Stepwise edits to a minibinder against a PaaI family thioesterase

The target was a PaaI family thioesterase from Roseobacteraceae.

Target sequence: MTPFEFAQTVFDAQPFTRDLGAELLEASADGVVVALDLAPRHLQQHGIVHGGVLSAMADIALAFAGGLAMGSDAVTSEFKINYIRPVTGAGLLVRAEALGVTKRQAVVQARVFAGEALCCVAQGTIIRV

Starting binder sequence: MASARAAFERLARFYFDQLRPKAERGELTMSEIESRVRLIFEQGKARDPSFSPREARDRALGVIEEVFPDLPEVRERLSRFVREVLAD

This is the structural model for those sequences.
């Protein structure tokens, strides 16, 4: 089973991630890409993407990137996100990759894009379970 | 669920978009592109074994036209490279 096939199995087994509508597009020890097609349920009261959706997408990408980099089941210990610009349009993509890996943890960065626009940056600690 | 073809195209667009600043400065290297194109093709095949190198080439070539409309030399280099990397 390839790293992508394994990650896809775990991803598809997560009820929250399924209900959000997120899709895993790429996964390896070098990083992940997660996508979301935007729907009205993702929007806040002024019609831009809710910050909670952005942070959920970042967390998902950070956790998978960290787990794959460590080769272990993993959970997010903490992360920080900076919301750089509002997100509108049809969809978003999150790229995450580990910056530093030890046996027990990974420091991981995620970048959220709407088309070409960088909309969020996040960094967090993913720990081995 | 996105099809293998749609996922490949979306990833190719994302990565080519990210390379645009380097391309504009004449700093684009082909080795980085090669590894990304191979990776996303293999993942497309994992999603759908019928996904072929020809389909991947056709979609990547279309993306190159859309991402680099004002950089004809970049388009030519990338198109040649994509044909080599995703040969039958």
């Amino acid at each position: 089973m390839t790293p992508f096939e394994f990650a896809q199995t775990v991803f598809d087994a997560q009820p929250f991630t399924r209900d959000l509508g997120a899709e895993l597009l790429e996964a390896s020890a070098d990083g992940v890409v997660v996508a979301l097609d935007l729907a009205p349920r993702h929007l806040q009261q002024h019609g831009i993407v809710h910050g909670g959706v952005l942070s959920a997408m970042a967390d998902i990408a950070l956790a998978f990137a960290g787990g794959l980099a460590m080769g272990s089941d993993a959970v997010t210990s903490e992360f920080k996100i900076n919301y750089i610009r509002p997100v509108t349009g049809a969809g978003l993509l999150v790229r995450a990759e580990a910056l530093g890996v030890t046996k027990r943890q990974a420091v991981v960065q995620a970048r959220v894009f709407a088309g070409e626009a960088l909309c969020c940056v996040a960094q967090g600690t993913i720990i081995r379970v | 669920m996105a099809s293998a073809r749609a996922a490949f195209e979306r990833l190719a667009r994302f990565y080519f978009d990210q390379l645009r600043p380097k391309a504009e400065r004449g700093e684009l290297t082909m080795s980085e592109i090669e590894s990304r194109v191979r990776l996303i093709f293999e993942q497309g095949k994992a999603r759908d074994p019928s996904f072929s190198p020809r389909e991947a080439r056709d979609r990547a070539l279309g993306v190159i036209e859309e991402v680099f409309p004002d950089l004809p030399e970049v388009r030519e280099r990338l198109s040649r490279f994509v044909r080599e990397v995703l040969a039958d």

All structures and effects on binding were computed predictions, and none was measured.

Step 1. Under A2Y+A7V, predicted binding to the target was better. Binder A2, in the N-terminal loop, had offered only a backbone hydrogen bond to target E23. Y2 lay against target E23, L25 and D37 and hydrogen-bonded to D37. On helix 1, V7 rested against target L25, which A7 had only grazed. Both larger side chains plausibly helped bury that leucine, though their contributions were not separated. This variant became the working design.

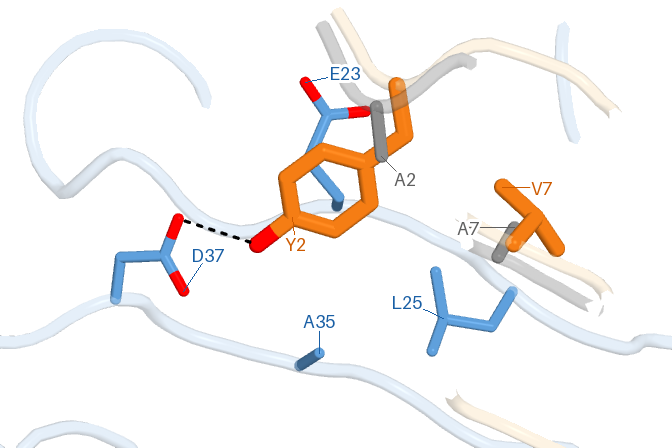
A2Y+A7V beside target E23, L25, A35 and D37, with old side chains in gray, new ones in orange and target residues in blue. These views use one predicted model apiece and draw its polar contacts as dashes; some don't hold up in repeat predictions, and the text doesn't count them.

Step 2. Per the model, M1R+I40L+E66R probably boosted affinity. Binder M1 had scarcely reached target D12 and E23, whereas R1 formed salt bridges with both. L40 on helix 2 only brushed target E26, as I40 had, and position 66 on helix 3 made no stable contact before or after. A positive charge beside the acidic patch seemed the likeliest explanation, but M1R was not tested alone. All three edits were kept.

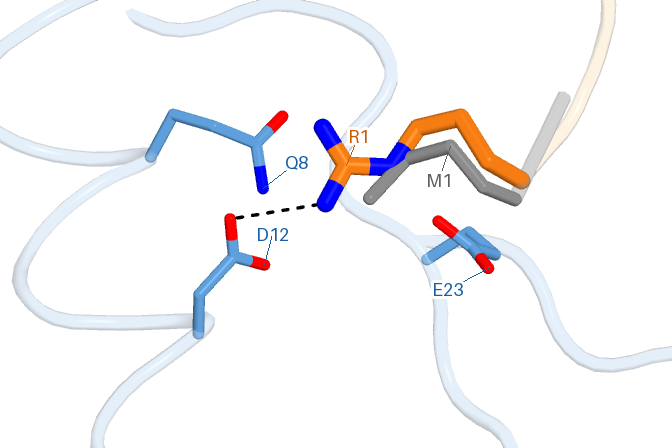
M1R beside target Q8, D12 and E23.

Step 3. Introducing D17N+Q18E+L39Y increased the binder's predicted affinity. On helix 1, D17 had placed a negative charge near target E116. Neutral N17 packed against that residue and hydrogen-bonded to its backbone, presumably relieving repulsion. Binder position 18 traded packing on target F113 for a salt bridge with target R111. On helix 2, Y39 packed against and hydrogen-bonded to target E26, while binder R36 and Q43 lost their contacts with it. The set was carried forward together.

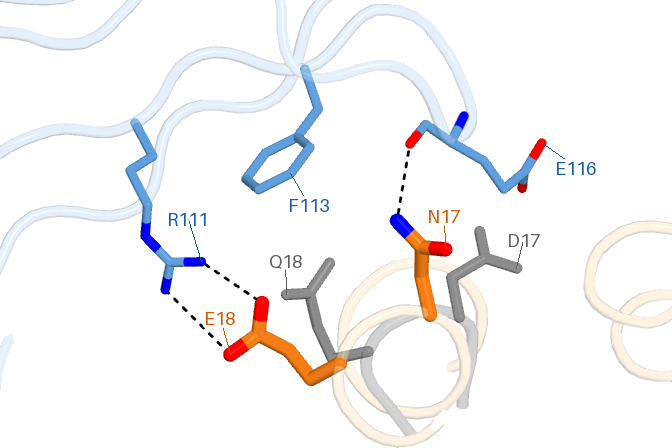
D17N+Q18E beside target R111, F113 and E116.

Step 4. After L28F+P53A, computed affinity was about level with the working design. Binder position 28 sat in a loop and position 53 on helix 3, and neither engaged the target consistently with its old or new side chain. That fitted the lack of a clear effect. Neither edit was kept.

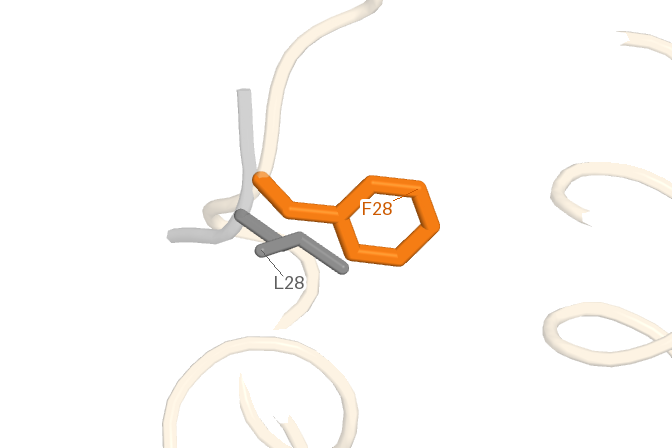
L28F, with no target residue near enough to be drawn.

Step 5. R13W+F14E, when placed in the working design, shifted predicted binding very unfavorably. On helix 1, R13 had formed a salt bridge with target E116, and F14 had rested on target L93, R95 and F113. The variant could not be placed reliably, so its contacts were unknown. Removing a charge pair while putting a carboxylate against a largely nonpolar patch was a plausible cause. The pair was dropped.

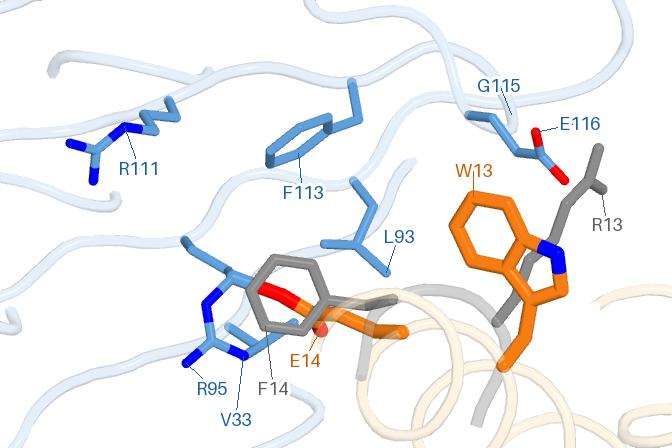
R13W+F14E with target V33, L93, R95, R111, F113, G115 and E116.

Step 6. Under F14V+S52T+F68L, modelled binding was worse. Binder V14 kept the packing on target L93 and R95 but touched V33 in place of F113. Binder R10 and R13 gained contact with target L93, while binder N17 lost its hydrogen bond to the backbone of target E116. The loop edits at 52 and 68 had no lasting target contact, although indirect effects remained possible. The working design stayed as it was.

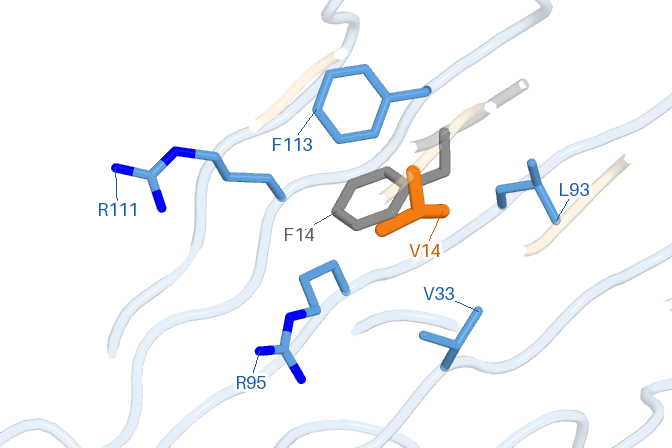
F14V beside target V33, L93, R95, R111 and F113.

Step 7. Per the model, A6E+F14V+T29S+E65D probably raised affinity. Binder V14 again sat on target V33, L93 and R95, and binder R10 and R13 again reached L93. This time binder N17 also packed against target F113, which the phenylalanine had covered before. Binder positions 6, 29 and 65 made no regular contact with the target. Since F14V appeared in both a loss and a gain, the valine could not be credited, and the contacts did not clearly explain the difference from step 6. All four edits entered the working design.

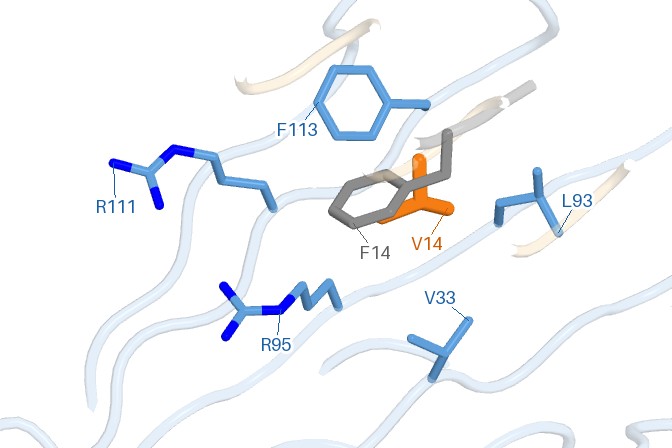
F14V with target V33, L93, R95, R111 and F113 around it.

Step 8. Introducing R1M+N17A+F41Y+Q43K greatly decreased predicted affinity. Binder R1 had hydrogen-bonded to target Q8 and paired with D12 and E23, but M1 only skimmed E23. Binder A17 lost the asparagine's packing on target F113 and E116 and its hydrogen bond to the G115 backbone. On helix 2, Y41 stayed out of the interface and K43 grazed target F4 and L25. The losses at binder positions 1 and 17 probably mattered most. The variant was set aside.

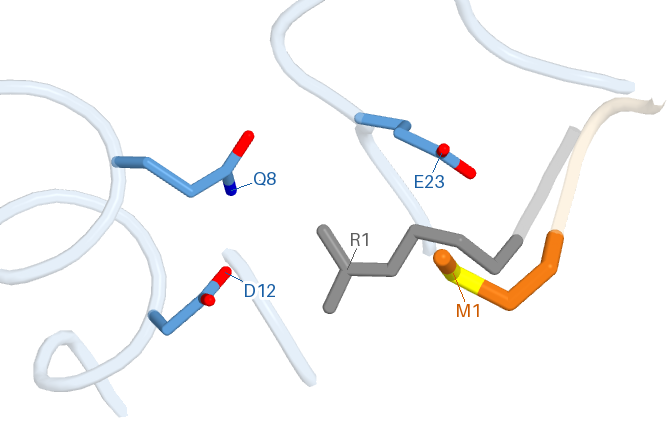
R1M beside target Q8, D12 and E23.

Step 9. After R10Q+R36Y+Y39R, the binder showed a large computed loss in affinity. On helix 1, Q10 still touched target L93 but lacked the arginine's salt bridge with D37 and packing on L25. On helix 2, Y36 replaced a salt bridge to target E26 with a hydrogen bond, and R39 hardly reached E26, like Y39 by this stage. Binder R1 also lost its bridge to target D12. Weaker charge pairing with an acidic surface would fit the result. None of the edits was retained.

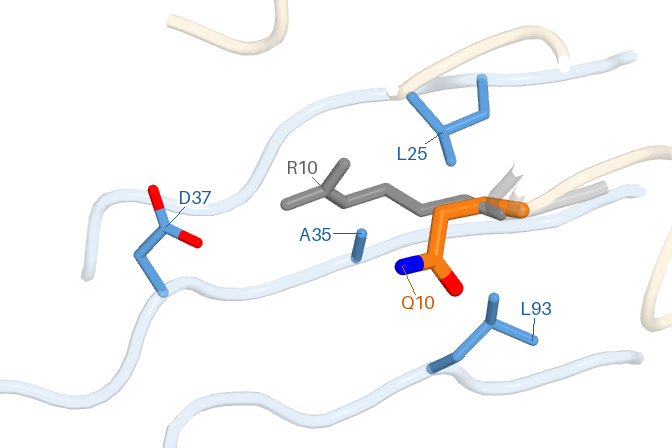
R10Q beside target L25, A35, D37 and L93.

Step 10. R1H+R13K+R66N, when placed in the working design, shifted predicted binding unfavorably. Binder H1 made only a backbone hydrogen bond to target E23, without the arginine's salt bridges. K13 reproduced the contacts of R13, packing on target L93 and G115 and pairing with E116. Binder R66 had by now formed its own salt bridge with target E116, and N66 kept only the packing there. The contacts therefore pointed to the charges lost at positions 1 and 66 more than to the lysine. The edits were discarded.

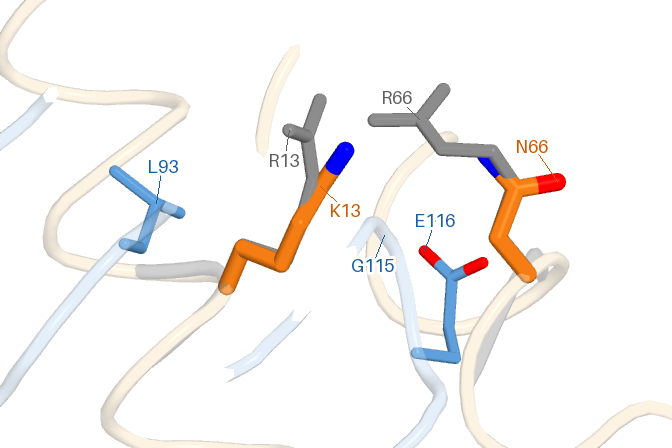
R13K+R66N beside target L93, G115 and E116.

Step 11. Under R1Q+R10G+R13A, expected binding was far worse. The replaced arginines had paired with target D12 and E23, with D37, and with E116, respectively. No dependable arrangement of the complex emerged. None of the new residues could supply those charges, and glycine may also have loosened helix 1. The working design was unchanged.

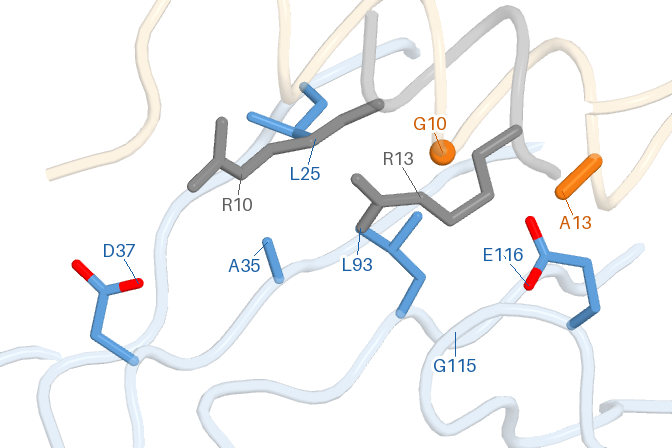
R10G+R13A with target L25, A35, D37, L93, G115 and E116.

Step 12. Per the model, R10L+R13V+N17D probably lowered affinity by a wide margin. The binder's placement was too uncertain for new contacts to be read. Leucine and valine could in principle pack near target L93, as the arginine stems had, but could not form salt bridges with target D37 or E116. Binder D17 also restored the negative charge that had sat near target E116 before step 3. The set was dropped.

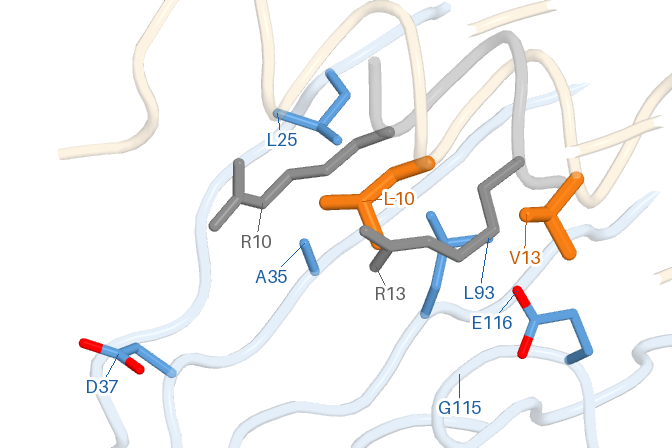
R10L+R13V with target L25, A35, D37, L93, G115 and E116.

Step 13. Introducing Y2R+R13L+R66S sharply decreased predicted affinity. Binder R2 formed salt bridges with target E23 and D37 but gave up the tyrosine's packing on L25, A35 and D37. Meanwhile binder R1 lost its bridges to target D12 and E23, so the neighboring arginines may have competed. Binder L13 only brushed target L93 and G115, and S66 hydrogen-bonded to target E116, leaving neither position ion-paired with it. The added N-terminal charge apparently did not offset these losses, and the edits were not kept.

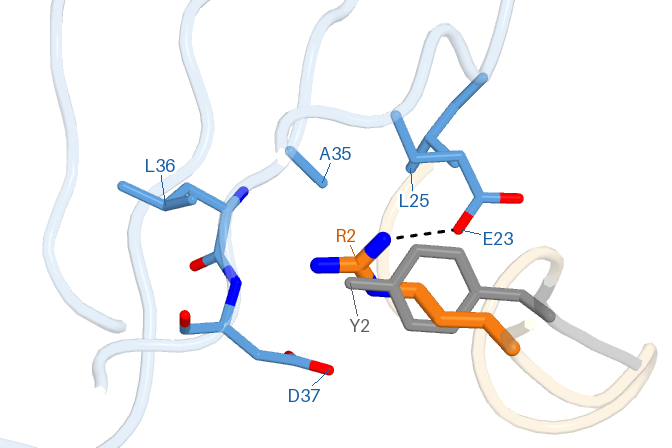
Y2R beside target E23, L25, A35, L36 and D37.

Step 14. After Y2A+V14F+E18S, modelled affinity fell far below that of the working design. No trustworthy binding geometry was found. Alanine removed the ring that had covered target L25 and A35, and serine removed the carboxylate of binder E18, by now paired with target R95. Phenylalanine at position 14 had been accommodated in earlier designs, so the two truncations seemed likelier causes, though its fit here was unknown. The variant was not taken further.

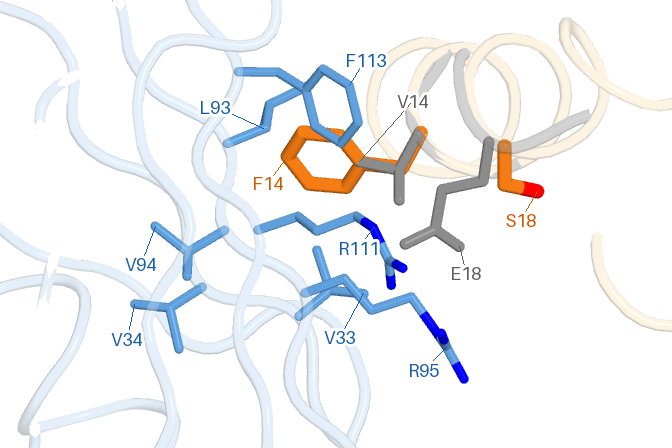
V14F+E18S laid onto the earlier design's pose, near target V33, L93, R95, R111 and F113.

Step 15. N17P+E18Q+R66E, when placed in the working design, moved predicted binding strongly in the unfavorable direction. The model did not settle on a complex, so the reasons were inferred from the old contacts. Proline could have distorted helix 1 where N17 met target F113, G115 and E116. Binder Q18 lacked the charge to pair with target R95, and E66 put an acid where arginine had paired with target E116. All three edits were dropped.

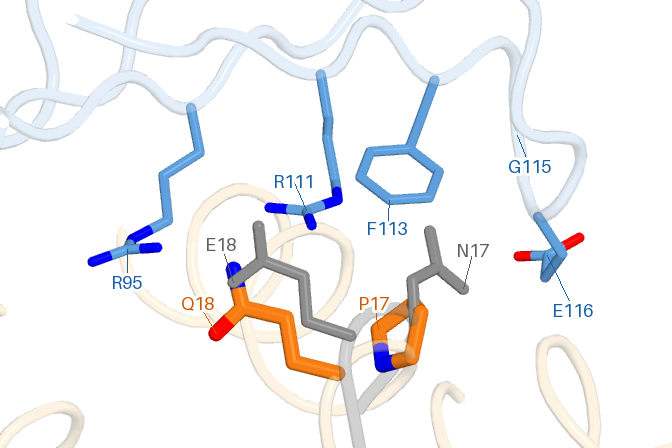
N17P+E18Q laid onto the earlier design's pose, near target R95, R111, F113, G115 and E116.

Step 16. Under R10D+E18Y, computed binding was much worse. The variant's position on the target was unresolved. Binder D10 reversed the charge facing target D37, probably turning attraction into repulsion. Binder Y18 put a bulky neutral ring where glutamate had packed on target F113 and paired with R95. Either edit or both could have been responsible, and neither was kept.

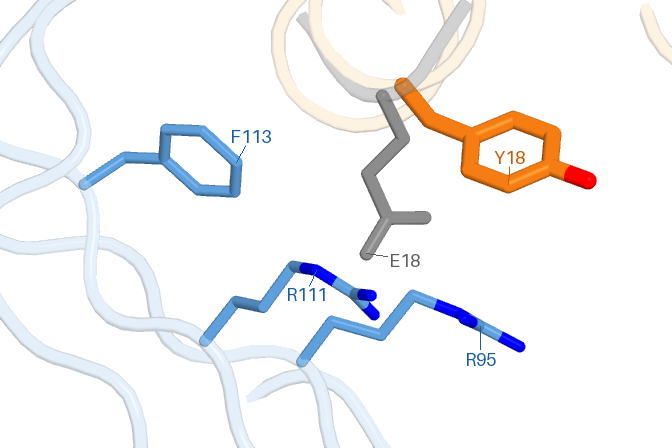
E18Y laid onto the earlier design's pose, near target R95, R111 and F113.

Step 17. Per the model, L11R+R13V+N17Y probably cut affinity severely. Binder L11 on helix 1 had nestled against target L25, E26 and V33, a mostly nonpolar site that may suit arginine poorly despite the nearby acid. Binder V13 could not form a salt bridge with target E116, and Y17 replaced the small amide that had bonded to the target G115 backbone. No reliable complex was available to check these ideas, and the edits were discarded.

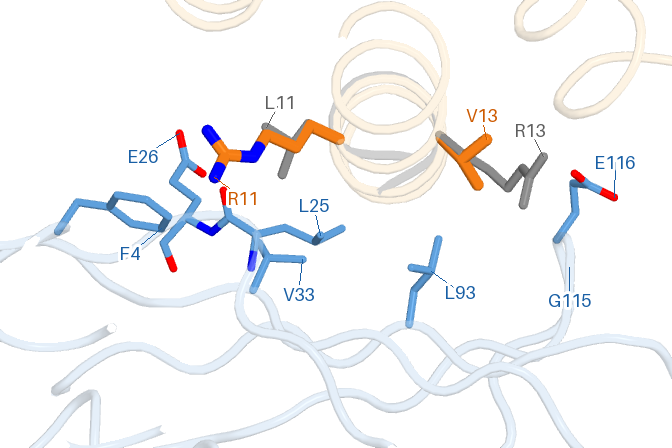
L11R+R13V laid onto the earlier design's pose, near target L25, E26, V33, L93, G115 and E116.

The best design overall was the one from step 7, carrying M1R+Y2 and the other retained changes, in full M1R+A2Y+A6E+A7V+F14V+D17N+Q18E+T29S+L39Y+I40L+E65D+E66R. It was predicted to bind far better than the starting binder, and its interface was modelled with confidence.

Final binder sequence: RYSAREVFERLARVYFNELRPKAERGELSMSEIESRVRYLFEQGKARDPSFSPREARDRALGVIDRVFPDLPEVRERLSRFVREVLAD

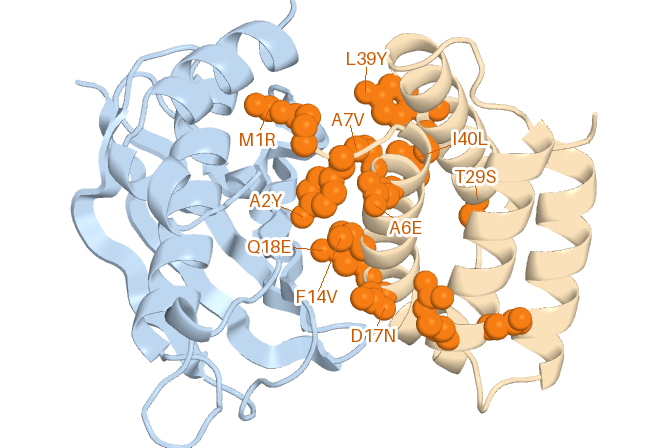
The whole final complex, with the target in pale blue, the binder in pale orange and side chains that differ from the start as orange spheres.

The predictions favored a binder that covered the nonpolar side chains on the target's strands and met the surrounding acids with positive charge. The packing came from a binder tyrosine at position 2 over target L25 and A35, a leucine at 11 against target L25 and V33, and a nonpolar residue at 14 against target L93. Valine and phenylalanine each served at 14 in some designs.

Around that center, binder R1 paired with target D12 and E23, R10 with target D37, R36 with target E26, and R13 and R66 with target E116. Lysine preserved the contacts at position 13, although only in a variant that fared worse overall. A neutral amide at binder position 17 suited the target loop at G115 and E116, and glutamate at 18 suited target R95.

Because edits always came in groups, these preferences were inferred from combinations. The predictions argued against removing the interface arginines, placing acids at binder positions 10, 14 or 17, losing the ring at 2, charging position 11, or putting glycine or proline into helix 1.